Designing a nanobody against a DUF3088 domain-containing protein

How does a binder grip a surface where oily side chains lie among charges of both signs? That is the problem posed by this site on a DUF3088 domain-containing protein from Pseudomonadota. Burying hydrocarbon is generally favourable, but a charged group stripped of its water needs a partner in return. Every structure and every effect on binding described here is a model's prediction, not a measurement.

The target sequence is: MNTPKHPILYLLTTNFSDPEAGPGVYYCPYCIRIEGLLSAFHILRETLKIEYVDFAKPRGTLPDLTGEQNQSCPQLVFPDGDDEISAQWSVSGVGKVRAINNTRHIEAYISNRYGLPLRHP

The starting nanobody is: DVQLQASGGGSVQAGGSLRLSCVASQNLDDFWAVGWYRQVPGSQRERVALIIYESILYAGSVEGRFTISRDNAKNSIYLQMNNLKPEDSAVYYCRAYRGRNYWGQGTQVTVSS

The predicted pose of the binder on its target:
């Protein structure tokens, strides 16, 4: 069996501040799409490691894995390298680390890896 | 609030060994990541070793020579440093992460040729 360890899913916490966007609290529209998947397909919370990070950089453990220049969320991180599905979308992190940092690719990975419905076009 | 206390630094000749210890003021079982970092003056702090969930990552320059471990019963994180080189000289900081970072005060390691 050539299945790697489960990746780590990084999401911004709900209700964050961003001084450059102005006063108030915000949510990340890309992270909320992934939260929708977690709510719709409960197996994902049992399977993925999920780390919530604050908006302000450095974002938790992300820069240790993907570098200071790649801290976007949502992000799916493979600390031990790619699996057979992730390689088509992943980018290099620090050392052997791979990551998917595009929301549509994360959605596609999740659908293919876990046999879930595809994102409707 | 978690306090981290690092110790075990010192001076050693190249080829020697040191063991760094970091004791937490409370239990570390819930921490998502623990690690050791180092910094020389004028440079950014760099990751040396990190335990994150079930994965262990090392900087390429220390792989095969350094070993990170944790002992949750003793609320402790360790870094065994073998075959030390002058370029390993730095202040070493322990880190624990659970939604926020907790850093130790650092311990100086000096490796002479």
């Amino acid at each position: 069996m050539n299945t790697p360890k489960h990746p780590i899913l990084y999401l911004l916490t709900t209700n964050f501040s961003d001084p450059e966007a102005g006063p108030g609290v915000y949510y990340c529209p890309y992270c909320i799409r992934i939260e929708g998947l977690l709510s719709a397909f409960h197996i994902l919370r049992e399977t993925l490691k999920i780390e919530y990070v604050d908006f302000a950089k450095p974002r938790g453990t992300l820069p240790d894995l993907t570098g200071e220049q790649n801290q976007s969320c949502p992000q799916l991180v493979f600390p031990d390298g790619d699996d057979e599905i992730s390689a088509q979308w992943s980018v290099s992190g620090v050392g052997k680390v791979r990551a998917i940092n595009n929301t549509r690719h994360i959605e596609a990975y999740i659908s293919n890896r876990y046999g879930l419905p595809l994102r409707h076009p | 609030d978690v306090q981290l206390q690092a110790s075990g630094g010192g001076s050693v000749q190249a080829g020697g060994s040191l063991r760094l210890s970091c004791v937490a003021s409370q239990n570390l079982d819930d921490f998502w990541a623990v690690g050791w970092y180092r910094q020389v003056p004028g440079s950014q702090r760099e990751r040396v070793a990190l335990i994150i969930y079930e994965s262990i990552l090392y900087a390429g320059s220390v792989e095969g020579r350094f070993t990170i471990s944790r002992d949750n019963a003793k609320n402790s994180i360790y870094l065994q440093m073998n075959n030390l080189k002058p370029e390993d000289s730095a202040v070493y900081y322990c880190r624990a992460y659970r939604g926020r970072n907790y850093w130790g005060q650092g311990t100086q390691v000096t490796v002479s040729s």

Residues are numbered sequentially along each chain, without an antibody numbering scheme. Swaps are always in the binder, and each mutant is compared with the parent sequence, the best design so far.

Take S to T at position 55 with Y to E at position 97. In CDR2, S55 touches target P79 and hydrogen-bonds to D80; in CDR3, Y97 lies against target E51, G60 and T61, hydrogen-bonding to E51. How does the mutant compare? It is predicted to bind far worse, and the model cannot place it reliably. A glutamate beside target E51 probably brings repulsion, though the threonine may share the blame.

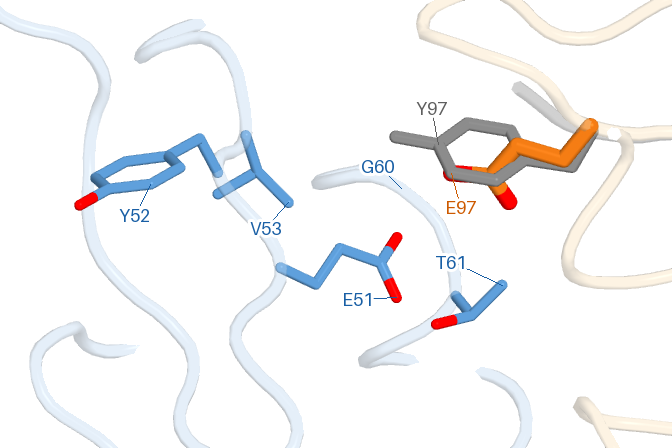
Y to E at position 97, laid onto the parent's pose near target E51, G60 and T61, with the old side chain gray, the new one orange and target residues blue. Throughout, dashed lines are the polar contacts of just the one model drawn; some don't hold up in repeat predictions, and the text doesn't count them.

Does E to D at position 54, with N to Y at position 101, favour binding? E54 touches target K5 and forms a salt bridge with K49, while N101 has no lasting contact. The prediction favours it, and this becomes the parent sequence. D54 keeps the bridge and adds a backbone hydrogen bond to K5; Y101 reaches target G60 and T61, hydrogen-bonding to the G60 backbone. Either gain could be responsible.

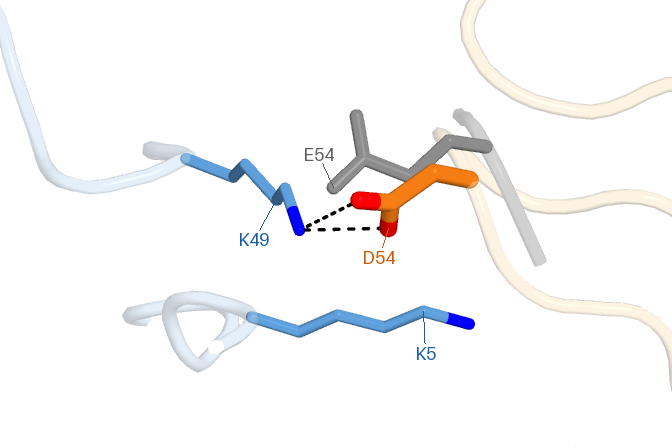
E to D at position 54, with target K5 and K49.

Which way does affinity move with L to I at position 28 and Y to N at position 101? L28, in CDR1, is off the interface, and Y101 has the contacts just described. Predicted affinity stays about level, so the parent stands. Neither new residue holds the target, which suggests that the tyrosine is dispensable here, unless I28 compensates.

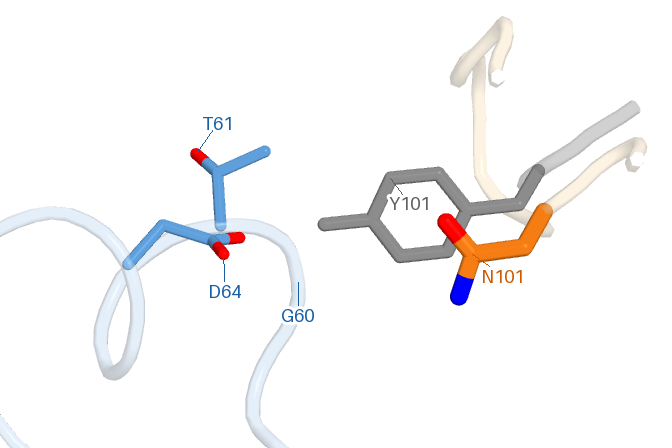
Y to N at position 101, with target G60, T61 and D64.

What do L to F at position 57 and Y to G at position 97 do to the interaction? L57 touches target V97, and binder Y97 still meets target E51, G60 and T61. The computed interaction loosens greatly, leaving no trustworthy pose. Glycine removes the ring and phenylalanine may crowd its neighbours, but the effects cannot be separated.

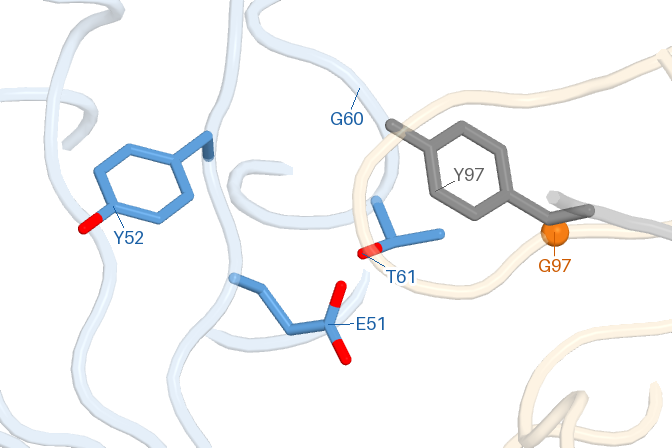
Y to G at position 97, with target E51, Y52, G60 and T61.

How does the binder fare with A to S at position 33, where the alanine just grazes target T61? It is predicted to bind worse. Serine grazes T61 too, so the contacts do not explain the loss.

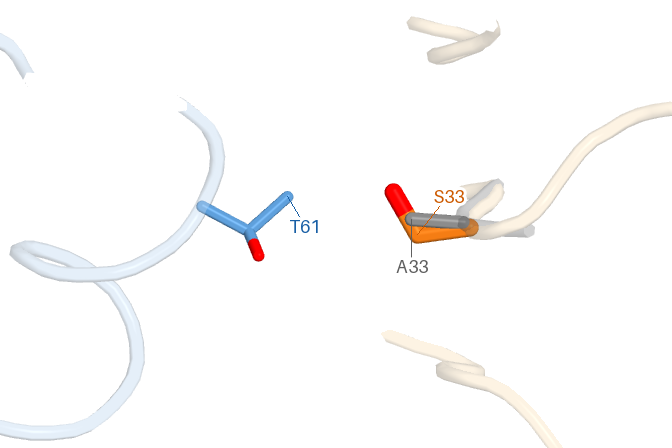
A to S at position 33, with target T61.

Does W to F at position 32 help or hinder? In this parent, the CDR1 tryptophan has no persistent hold on the target. It helps predicted binding, and the swap is kept. F32 settles against target I8, K49, E51 and T61, perhaps because the smaller ring fits where the larger cannot. Its neighbours adjust: binder Y53 gains target H6, binder I52 leaves I8, and binder D54 loses its salt bridge.

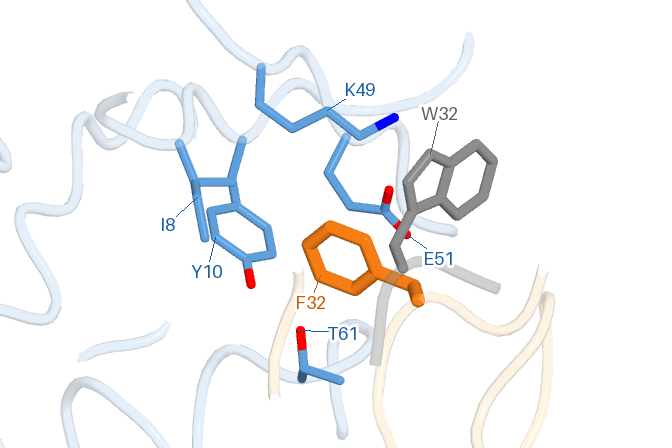
W to F at position 32, with target I8, Y10, K49, E51 and T61.

Where does affinity go with Y to Q at position 97 and Y to S at position 101? Y97 now rests on target G60 and T61, and Y101 hydrogen-bonds to the G60 backbone. Predicted affinity falls steeply. Q97 keeps only G60, S101 loses touch, and binder F32 gives up most of its contacts, although binder I52 and Y53 gain some. Since removing Y101 was tolerated earlier, position 97 is the likelier cause.

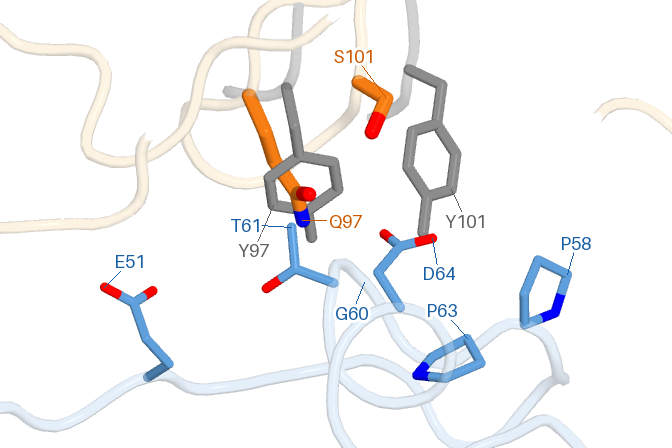
Y to Q at position 97 and Y to S at position 101, with target E51, P58, G60, T61 and D64.

What happens with F to L at position 32 and S to H at position 55? F32 lies against target I8, K49, E51 and T61, and S55 meets P79 and D80. The modelled interaction loosens. L32 only brushes E51, whereas H55 keeps the serine's partners, adds target K5 and I8, and hydrogen-bonds to the H6 backbone. Losing the ring may outweigh those gains, or histidine may fit poorly despite them.

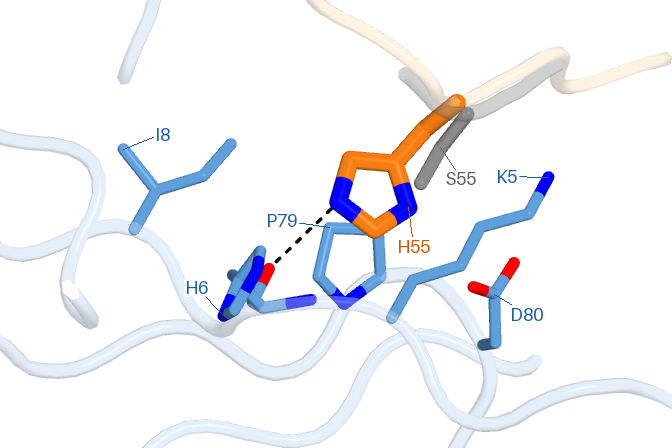
S to H at position 55, with target K5, H6, I8, P79 and D80.

How does a mutant with F to N at position 31 and G to R at position 99 compare, when neither old residue keeps contact with the target? It is predicted to bind better and becomes the parent sequence. Neither new residue engages the target either. Binder Y37 now leans on target D64, and binder I52 and Y53 on I8, while F32 leaves I8, K49 and E51. An indirect effect on loop shape is plausible, but the contacts give no clear cause.

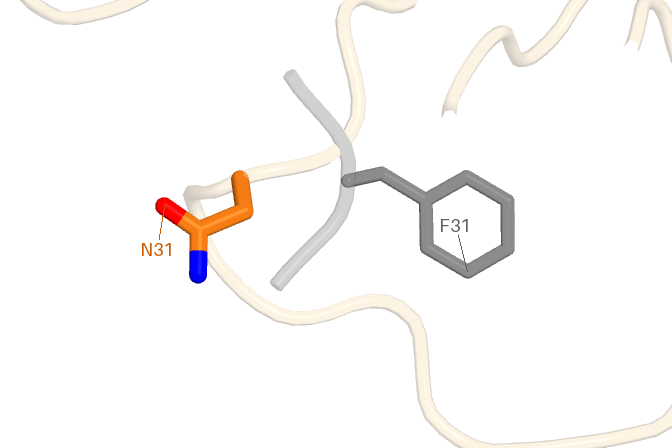
F to N at position 31, with the old binder laid onto the new pose and no target residue close enough to draw.

Is binding favoured by Y to R at position 53 with R to T at position 95? Y53 lies across target I8, K49 and E51, hydrogen-bonding to E51, and R95 forms a salt bridge with target D64. Binding is strongly disfavoured in the prediction, with no dependable pose. The loss of the ring, the bridge or both probably accounts for it.

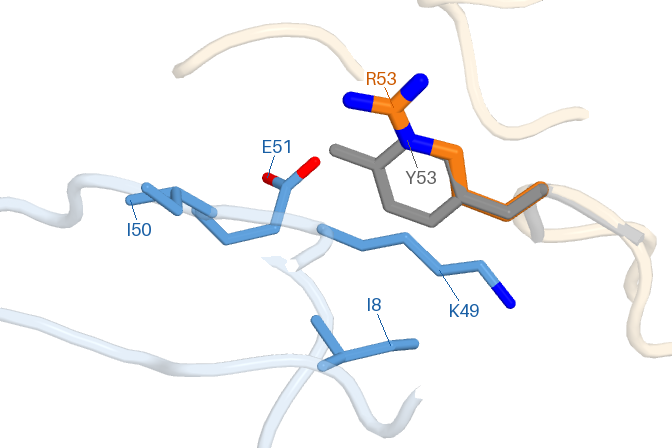
Y to R at position 53, laid onto the parent's pose, with target I8, K49, I50 and E51.

Which direction does affinity take with Y to N at position 53 and R to E at position 95, replacing that same ring and bridge? Computed affinity goes far downward, and again the pose is uncertain. Asparagine covers less surface than tyrosine, and glutamate would face target D64 with a like charge, so both are suspect.

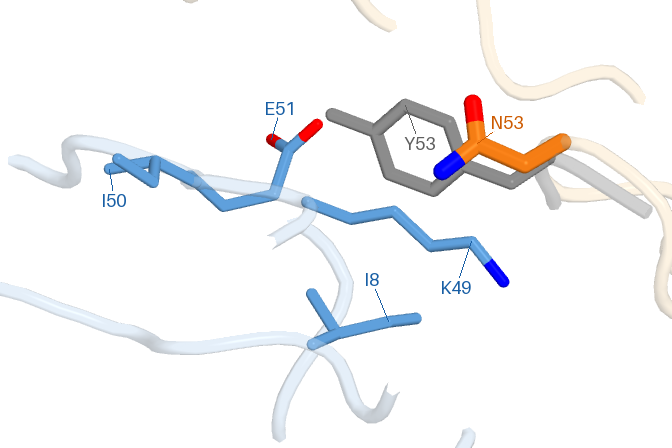
Y to N at position 53, laid onto the parent's pose, with target I8, K49, I50 and E51.

What does Y to D at position 53 do alone, taking the ring from target I8, K49 and E51? It greatly loosens the predicted interaction. D53 touches only K49, and binder D54 loses the salt bridge it had regained. All three replacements at 53 fit a need for the tyrosine's broad face and hydroxyl, though aspartate may also be repelled by E51.

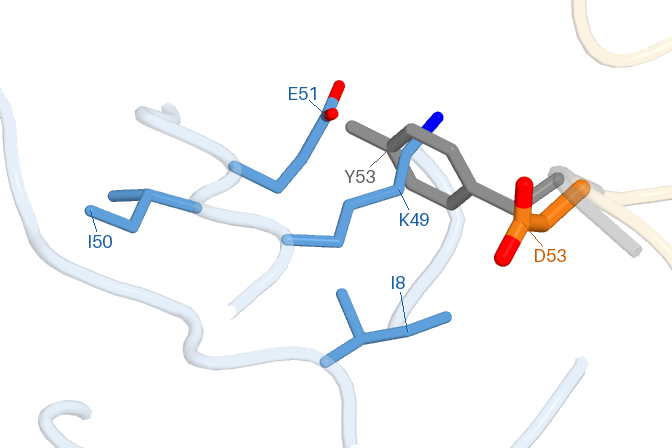
Y to D at position 53, with target I8, K49, I50 and E51.

How does the binder compare after D to E at position 54 and I to F at position 56? D54 bridges to target K49, touches K5 and makes a backbone hydrogen bond to it; I56 skims target K96. Predicted binding is comparable, and the parent stays. E54 loses the hydrogen bond but keeps the rest, and F56 still only skims K96. Either acid seems able to serve.

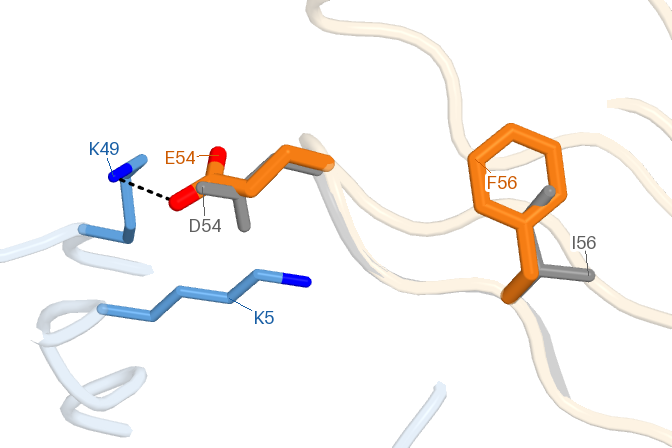
D to E at position 54 and I to F at position 56, with target K5 and K49.

Does Y to H at position 101 favour binding? Y101 now lies against target P58 and G60, hydrogen-bonding to the backbone of both. The model disfavours the swap. H101 touches only G60, without those bonds, and binder L50 leaves target D64. The tyrosine's reach seems to matter more in this parent than when asparagine replaced it, perhaps because it now extends to P58.

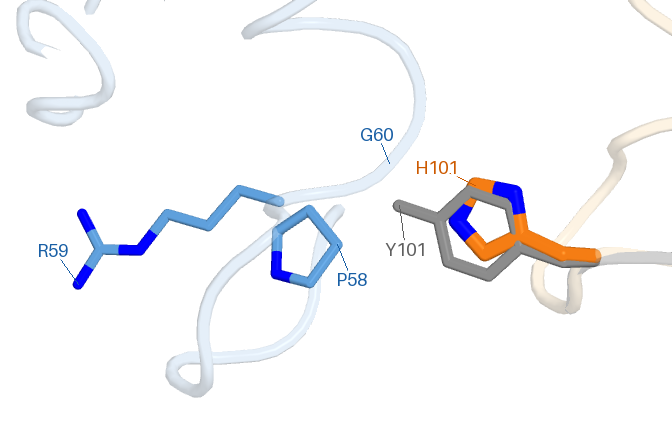
Y to H at position 101, with target P58, R59 and G60.

Where does affinity move with L to Y at position 50 and S to G at position 55? L50 touches target D64, and S55 holds P79 and D80. Predicted affinity drops sharply, and no convincing pose emerges. Tyrosine may be too bulky, and glycine has no hydroxyl to offer D80; either could be the cause.

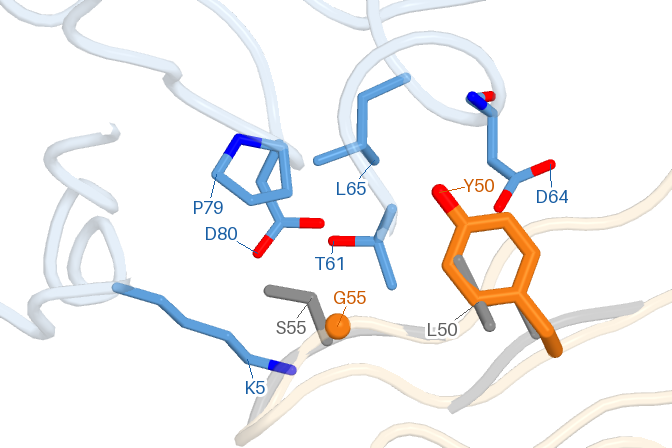
L to Y at position 50 and S to G at position 55, laid onto the parent's pose, with target K5, T61, D64, L65, P79 and D80.

What do L to V at position 57 and Y to W at position 101 do? L57 rests against target L65 and V97, and Y101 bonds to the backbone of P58 and G60. The interaction is predicted to loosen. V57 keeps both partners, while W101 touches G60 and T61 without the hydrogen bonds. Binder L50 and R95 also lose their links to target D64. The missing hydroxyl is a plausible cause, though valine may contribute.

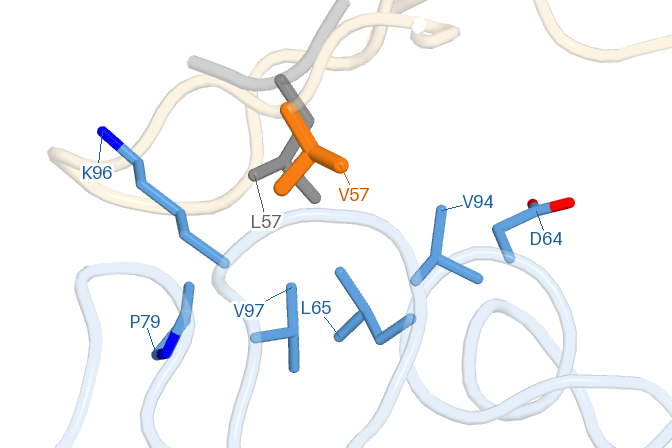
L to V at position 57, with target D64, L65, P79, V94, K96 and V97.

The best design therefore carries F to N at position 31, W to F at position 32, E to D at position 54, G to R at position 99 and N to Y at position 101. It is predicted to bind far better than the starting nanobody, with a confidently modelled interface.

Its sequence is: DVQLQASGGGSVQAGGSLRLSCVASQNLDDNFAVGWYRQVPGSQRERVALIIYDSILYAGSVEGRFTISRDNAKNSIYLQMNNLKPEDSAVYYCRAYRRRYYWGQGTQVTVSS

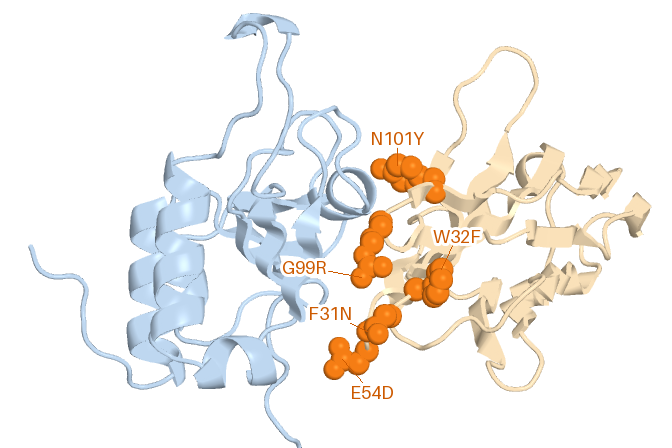
The final complex, with the target pale blue, the binder pale orange and side chains that differ from the start as orange spheres.

So what does this target want? The predictions favour a hydrophobic centre, with binder I52 and L57 covering target I8, T61, L65 and V97. They favour tyrosines at binder 53, across I8, K49 and E51; at 97, against G60 and T61; and at 101, bonding to the backbone of P58 and G60. Around these sit matched polar partners: an acid at 54 for target K49, serine at 55 for D80, and arginine at 95 for D64, which binder Y37, R47 and L50 also meet. Phenylalanine is preferred to tryptophan at 32, although its contacts do not persist, and alanine to serine at 33.

The predictions argue against giving up the rings at 53 and 97, especially for acids near target E51, and against removing the positive charge facing D64. Of these warnings, only the one at 53 rests on a swap made alone.